# A minibinder against Regulator of G protein signaling 13

The starting design was a helical minibinder of 91 residues, seated against a mostly helical face of Regulator of G protein signaling 13.

Target sequence: MSRQNCWICKMCRDEPKRLPSNLTLEEVLKWAQSFDNLMATKYGPVVYAAYLKLEHSDENIKFWMACETYKKTASRWNRISKAKKIYKVYIQPQSPREINIDSSTRETILRNIQEPTQTCFEEAQKIVYMHMERDSYPRFLKSEMYQKLLKMIQSNNN

Starting binder: SSEEFIDSLVDEFIELYRSGYKEPAERLLRIIAKRASGGGDSEDAFEEFFEELMEEEKPNEKAIILAALIFSLSPEQRKEVENKIKEKLEQ

Folding the sequences together gives this model.
Amino acid sequence: MSRQNCWICKMCRDEPKRLPSNLTLEEVLKWAQSFDNLMATKYGPVVYAAYLKLEHSDENIKFWMACETYKKTASRWNRISKAKKIYKVYIQPQSPREINIDSSTRETILRNIQEPTQTCFEEAQKIVYMHMERDSYPRFLKSEMYQKLLKMIQSNNN
Amino acid sequence: SSEEFIDSLVDEFIELYRSGYKEPAERLLRIIAKRASGGGDSEDAFEEFFEELMEEEKPNEKAIILAALIFSLSPEQRKEVENKIKEKLEQ
């Protein structure tokens, strides 16, 4: 977008923008347009995770974030170590932060955990994403956390 | 309006500090001051602050919102927020 090309030029002009931030009114309003918009931003997943923690239901977002990090891990040995930790914390029955997935998905992960691929958790990650989108995301949009953030940032309209 | 937004952030911080959430407010202020003095990467401080808050049994919503908003500001605006907070705390 043209804004990306202009940001570098404007930084060089020594006239800083009044509010050049990732957390603008436009961005926060876009969070309400779709779950994808919320999750695709720098601050969206963080604010959303904080909301879920207050509801004692942040296992899905924590698992989702761990999977994003897992996919970016270049070292094969680090990937194996991270995969086993993710399994023990989120997948194993009666684990501390067990996510709600079907037994077939759980069994497939278990069979592959000794030599996990970069896509080892992809199906489980899609399942928890869908659960969050259908269940807690609508509640987040009605929450005091989202409404207070929106109220505070609205005074900053250009 | 930018001055109004900064003033509202300062007011919300002071309310957090004085309403019994002094510890998270003091931690946020220390991180703001560290970044305003030009030390380190503000993104690292932001992530560290949120990680610490997310490890608490019951994280404070306002502290999380204020941190996100304040760290979205320019370094100059963050320094202005810091100065105004310190000024009000001296009252």

Binder helix 3 lay along the target from Y43 to K53, while helix 4 covered a hydrophobic strip formed by target M145, L149, M152 and I153. Helix 1 reached target M152 and N156, and charged residues lined the rim. All structures and changes in binding described here came from computation, and none was measured.

## The hydrophobic center and its borders

The first design carried F50→Y/I64→L, where binder F50 had rested on target V46 and binder I64 on target A50. With these mutations, predicted affinity fell. No reliable pose emerged, so the added hydroxyl, the altered branching or both may have fitted poorly.

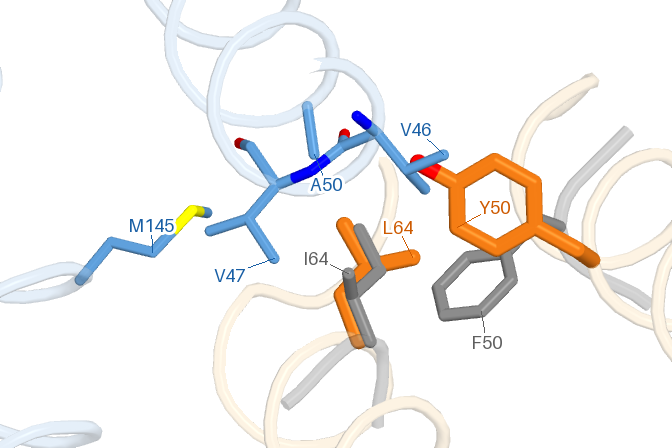
F50→Y/I64→L overlaid on the earlier pose near target V46 and A50, with old side chains gray, new ones orange and target residues blue. Throughout, dashed lines are the polar contacts of just the one model drawn; a bond that most other predictions lack is treated as absent in the text.

L69→H replaced a leucine lying against target L149, M152 and I153. As modeled, it appeared to impair binding severely, and the binder found no dependable placement. A polar imidazole probably suited this greasy patch badly.

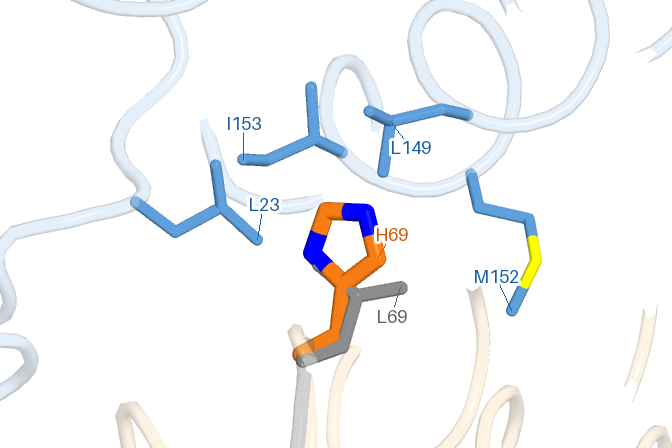
L69→H overlaid on the earlier pose, beside target L149, M152 and I153.

In S2→T/E4→K/I65→F, binder I65 had contacted target M145 and L149, while S2 grazed target N156 and binder E4 had no steady partner. The binding outlook was likely negative, with an uncertain pose. The phenyl ring may have crowded the strip, though its effect was not isolated.

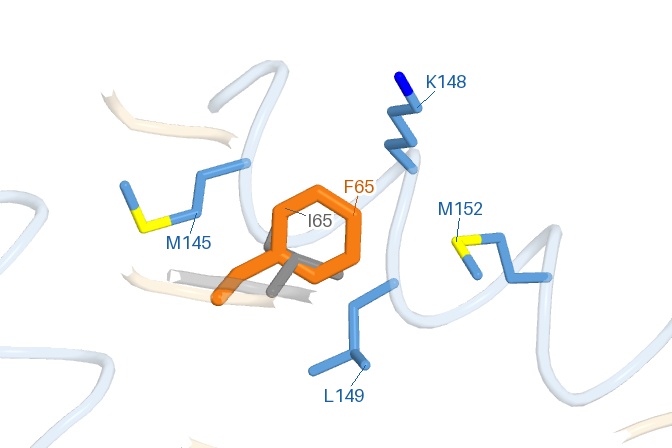
I65→F with target M145, K148, L149 and M152.

E3→Q/E61→F/L73→E altered one contacting residue, E61, which had touched target L54 and M145 near the like charge of target E144. Predicted affinity dropped sharply. Any relief of repulsion was apparently outweighed, but without a trustworthy pose the loss could not be traced.

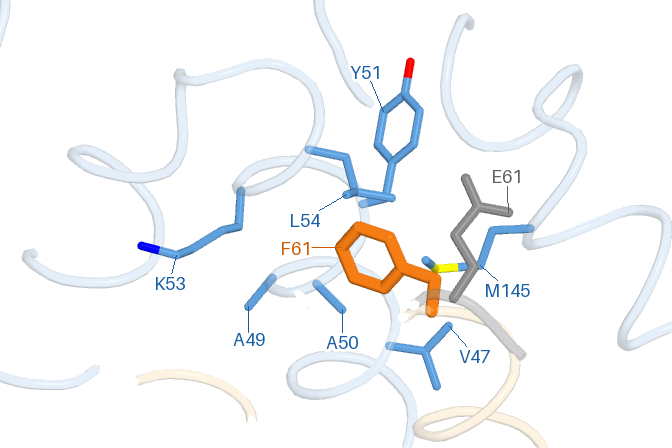
E61→F overlaid on the earlier pose, near target L54 and M145.

P59→D/L73→I/Q77→G changed a loop proline that had leaned on target K53 and L54, plus two binder residues without steady contacts. Modeling suggested weaker binding and left the pose unresolved. Aspartate may have been a poor substitute for a nonpolar contact with target L54.

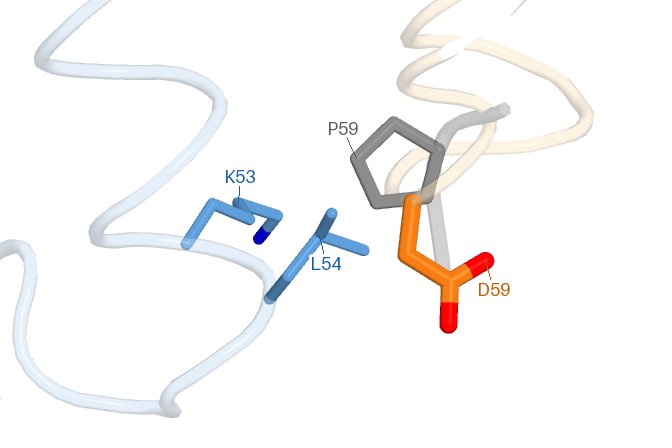
P59→D overlaid on the earlier pose, beside target K53 and L54.

F5→L/I65→L replaced the binder's ring against target M152 and N156 and its isoleucine against target M145 and L149. The predicted outlook for binding was negative, and no convincing complex formed. Both replacements were hydrophobic, which suggested that shape also mattered at one or both sites.

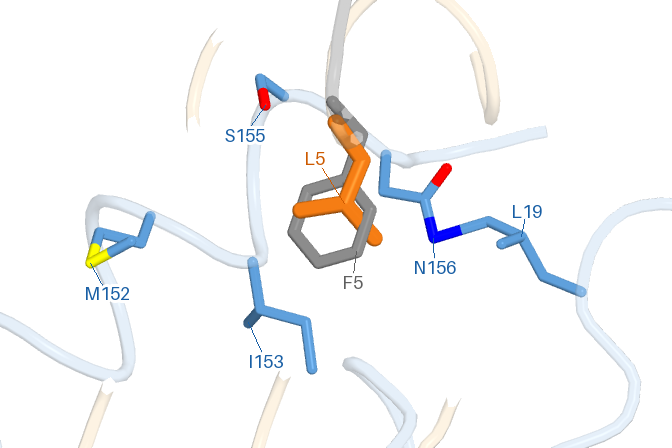
F5→L overlaid on the earlier pose, near target M152 and N156.

F5→L/S72→L/E76→R removed the same ring, along with a serine touching target L23 and a glutamate with no regular partner. Computed affinity declined, and the binder's placement was uncertain. Losing the ring or enlarging the serine could have been responsible. The starting design remained the current lead.

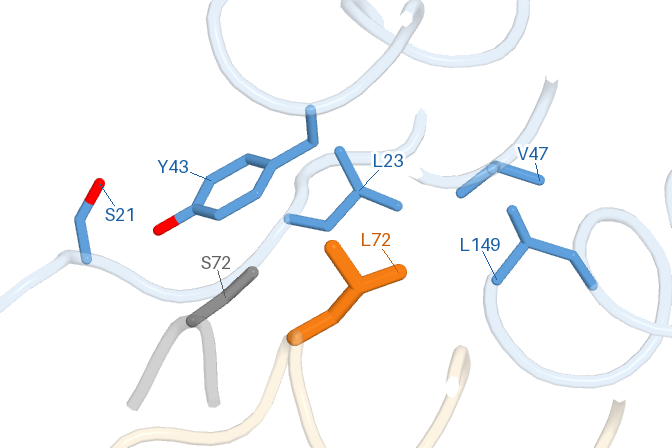
S72→L with target L23, Y43 and L149.

## The charged rim and nearby aromatics

E3→Y changed a helix 1 residue that had made no lasting target contact. In the model, it appeared to leave binding about the same, and it was not kept. The tyrosine found no partner either. The pose shifted, with binder F71 and S72 engaging target Y43 while binder F5 left target M152.

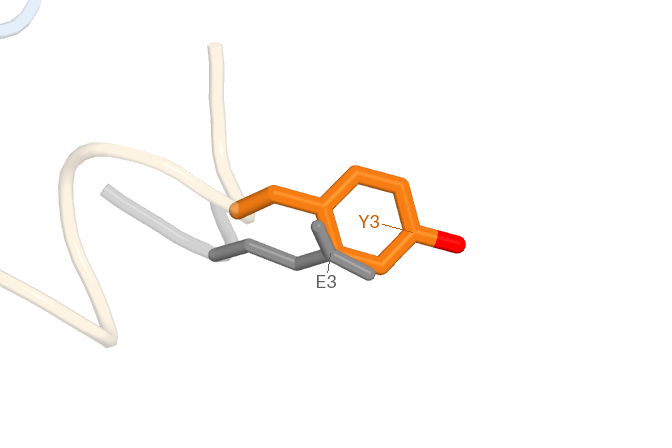
E3→Y, with no target residue close enough to draw.

K62→D reversed the charge of a helix 4 lysine that had sat close to target K148. The predicted binding outlook was positive, and this became the current lead. Binder D62 lay against target K148 and formed a salt bridge with it, so turning repulsion into attraction probably explained the gain.

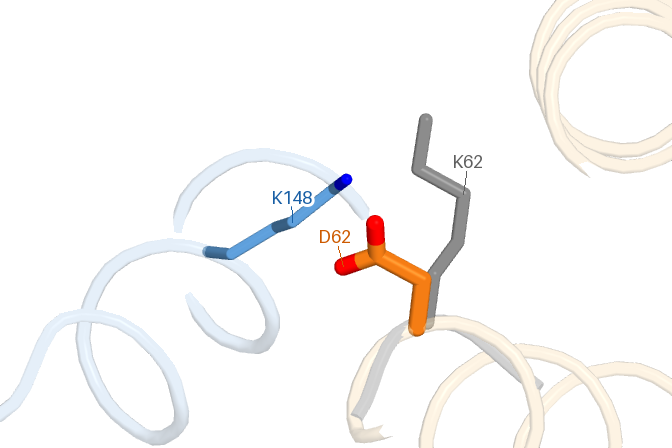
K62→D beside target K148.

Before F5→L/E43→D/L73→A, the three binder residues had respectively touched target N156, formed a salt bridge with target K42 and brushed target N22. Predicted affinity fell, and the mutations were dropped. Binder L5 still reached target N156, but D43 lost the bridge and met target C12, while binder E47 picked up target C6 and C9. The shorter acid may have contributed, though the other mutations could not be excluded.

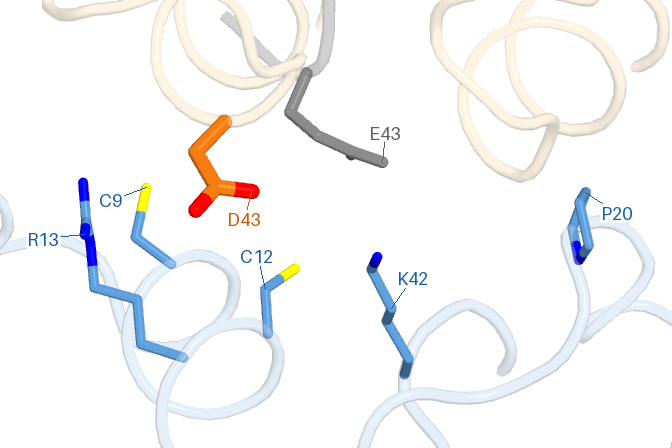
E43→D with target C9, C12 and K42.

F5→Y/F71→D changed the binder ring on target N156 and a helix 4 ring that had only skimmed target Y43. As modeled, the pair appeared to enhance binding and became the current lead. Binder Y5 kept its contact, while D71 formed a salt bridge with target K42 and hydrogen bonds with target Y43. Binder E43 gave up its own bridge, and binder D44 and E47 gained contacts among target R3, C6 and I8. The new polar network was a plausible cause, though it was not tested alone.

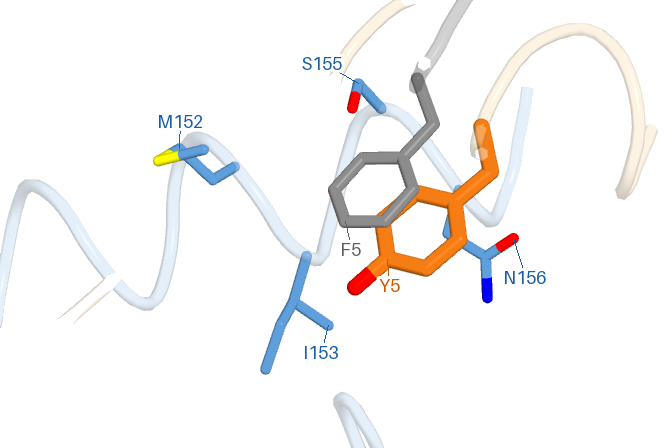
F5→Y near target M152 and N156.

## Helix 3, its adjoining loop and neighboring contacts

Y5→F/F50→M exchanged the binder side chains resting on target N156 and V46, respectively. The binding outlook was likely neutral, and the current lead stood. Binder F5 held its contact, M50 only grazed target V46, and helix 3 lost other contacts with target R3, C6 and V46. The contacts did not explain why these losses cost so little.

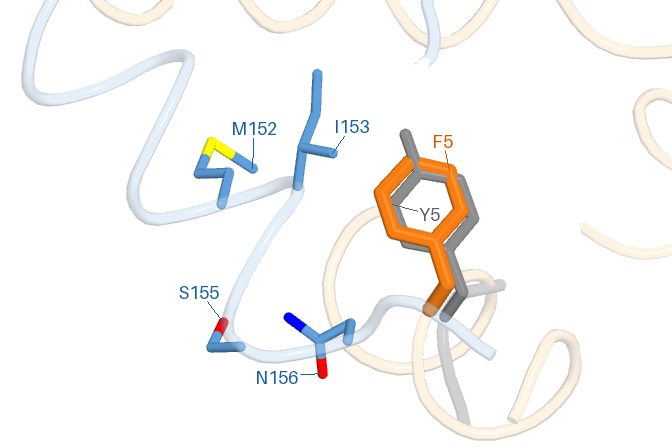
Y5→F near target M152 and N156.

In S1→D/M54→T, binder S1 had lightly touched target N156 and N158. Binder M54 had spanned target A49, A50 and K53, with a backbone hydrogen bond to the last. Predicted affinity fell steeply, and no credible pose remained. Short, β-branched threonine probably could not cover methionine's footprint, although the new terminal charge may also have mattered.

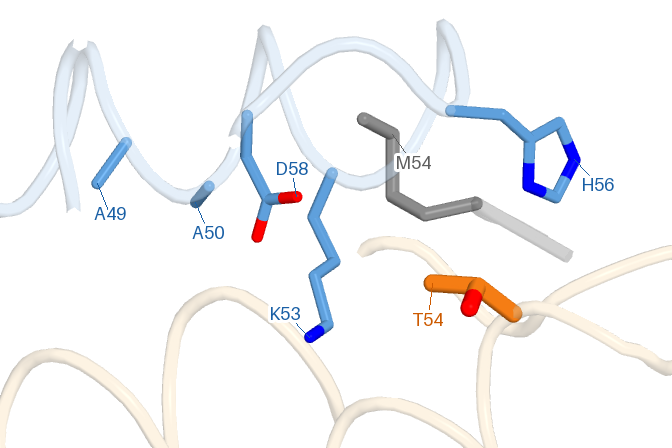
M54→T with target A49, A50 and K53.

Y5→F/E57→D/P59→I changed the binder tyrosine on target N156, a loop glutamate brushing target K53 and H56, and the proline on target K53 and L54. Modeling indicated stronger binding, making this the current lead. Binder I59 added target A50 to the proline's contacts, F5 added target M152, and D57 stayed marginal. Binder S1 also gained a backbone hydrogen bond to target S155, and binder E51 met target C6. Broader hydrophobic coverage may have helped, with no single mutation clearly responsible.

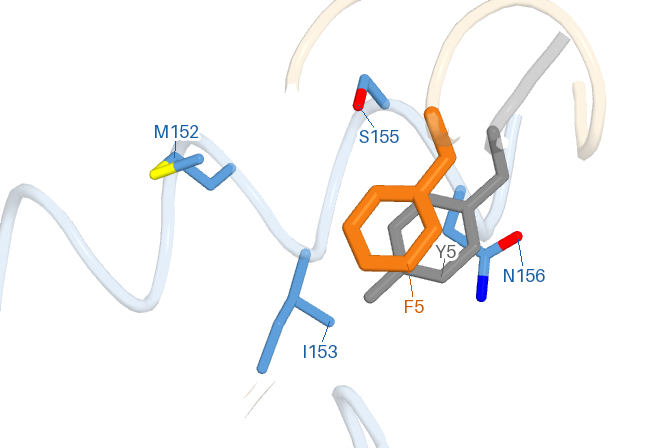
Y5→F with target M152, S155 and N156.

Next came F50→M/D71→F/V81→A. Binder F50 had contacted target I8 and V46, D71 had held target K42 and Y43, and binder V81 had no steady partner. The computed outlook for binding was positive, and all three were carried forward.

The pose shifted. Binder M50 lay on target V46, while F71 rested against target Y43 and made a backbone hydrogen bond with target L23. Binder R35 hydrogen-bonded to target N22, and helix 3 traded contacts at target R3 and C6 for target V46 and V47. This reseating may have outweighed the lost salt bridges. Opposite swaps at binder position 71 had now each accompanied a gain, suggesting that context mattered.

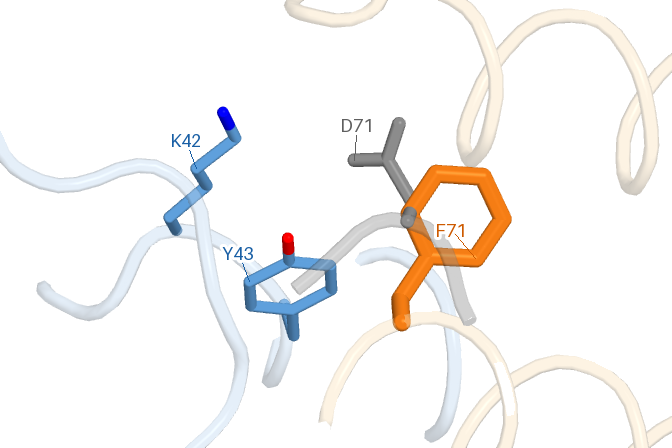
D71→F beside target K42 and Y43.

## Helices 4 and 5

R78→A trimmed a helix 5 arginine that had just reached target N22. Predicted affinity fell. The alanine made no steady contact, and the binder lost contacts with target V46 and V47 while gaining others at target A49 and K53. So faint an original contact hardly explained the result, and the effect may have been indirect.

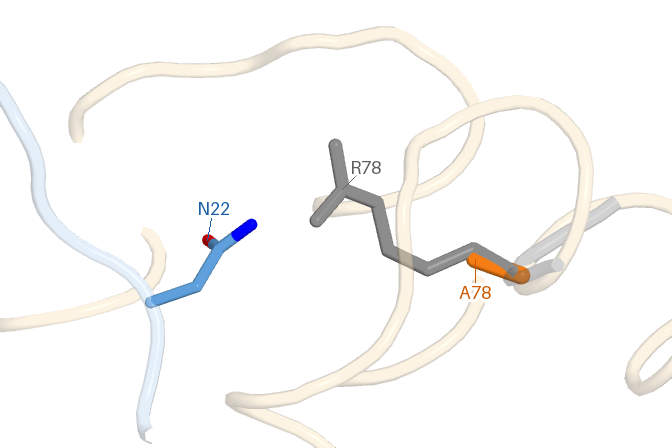
R78→A near target N22.

I64→Y enlarged a binder residue nestled among target A50, L54 and M145. In the model, it appeared to impair binding greatly. The tyrosine touched the same residues, so its partners alone did not explain the loss. A bulky ring with a hydroxyl may have fitted this nonpolar site poorly.

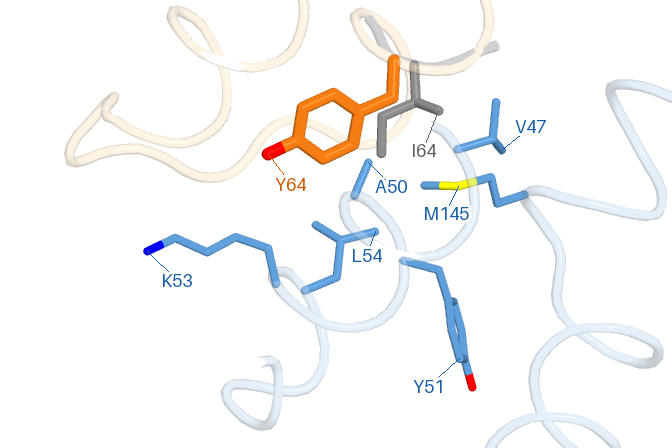
I64→Y among target A50, L54 and M145.

S2→V/E12→R/I64→R changed that same isoleucine, a serine skimming target S155 and N156, and a glutamate salt-bridged to target K148. The predicted binding outlook was strongly negative, with no reliable pose. Burying a charge at binder position 64 and facing target K148 with an arginine were both plausible penalties.

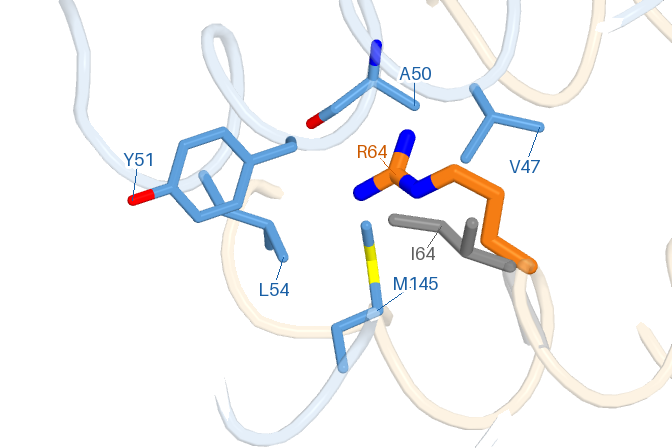
I64→R overlaid on the earlier pose, near target A50, L54 and M145.

## The whole interface

The best design was the one produced by F50→M/D71→F/V81→A, and it was predicted to bind far better than the start. Its net mutations were F50→M/E57→D/P59→I/K62→D/V81→A, since binder positions 5 and 71 had returned to phenylalanine.

Final binder: SSEEFIDSLVDEFIELYRSGYKEPAERLLRIIAKRASGGGDSEDAFEEFMEELMEEDKINEDAIILAALIFSLSPEQRKEAENKIKEKLEQ

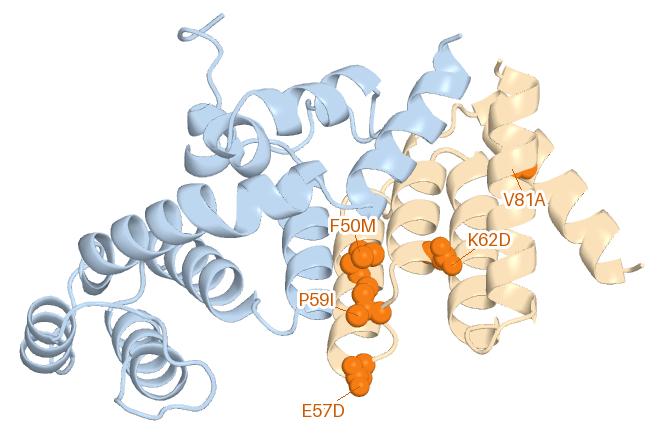
The final complex, with the target pale blue, the binder pale orange and side chains that differ from the start as orange spheres.

The predictions favored a closely fitted nonpolar center. Binder M54, I59 and I64 surrounded target A50, while binder I65 and L69 covered the strip from target M145 to M152. Aromatic rings flanked them, with binder F5 on target M152 and N156, and binder F46 and F71 on target Y43. Depending on context, binder position 5 also accepted tyrosine, position 50 phenylalanine or methionine, and position 71 aspartate.

Near target K148, the predictions favored acidic side chains, with binder D62 supplying the salt bridge at first and E12 in the final pose. They most clearly disfavored histidine at binder position 69 and tyrosine at 64, and also penalized trimming binder R78 to alanine. Evidence against leucine at 5, threonine at 54, aspartate at 59, leucine or arginine at 64, and leucine or phenylalanine at 65 was weaker, because each came with other mutations.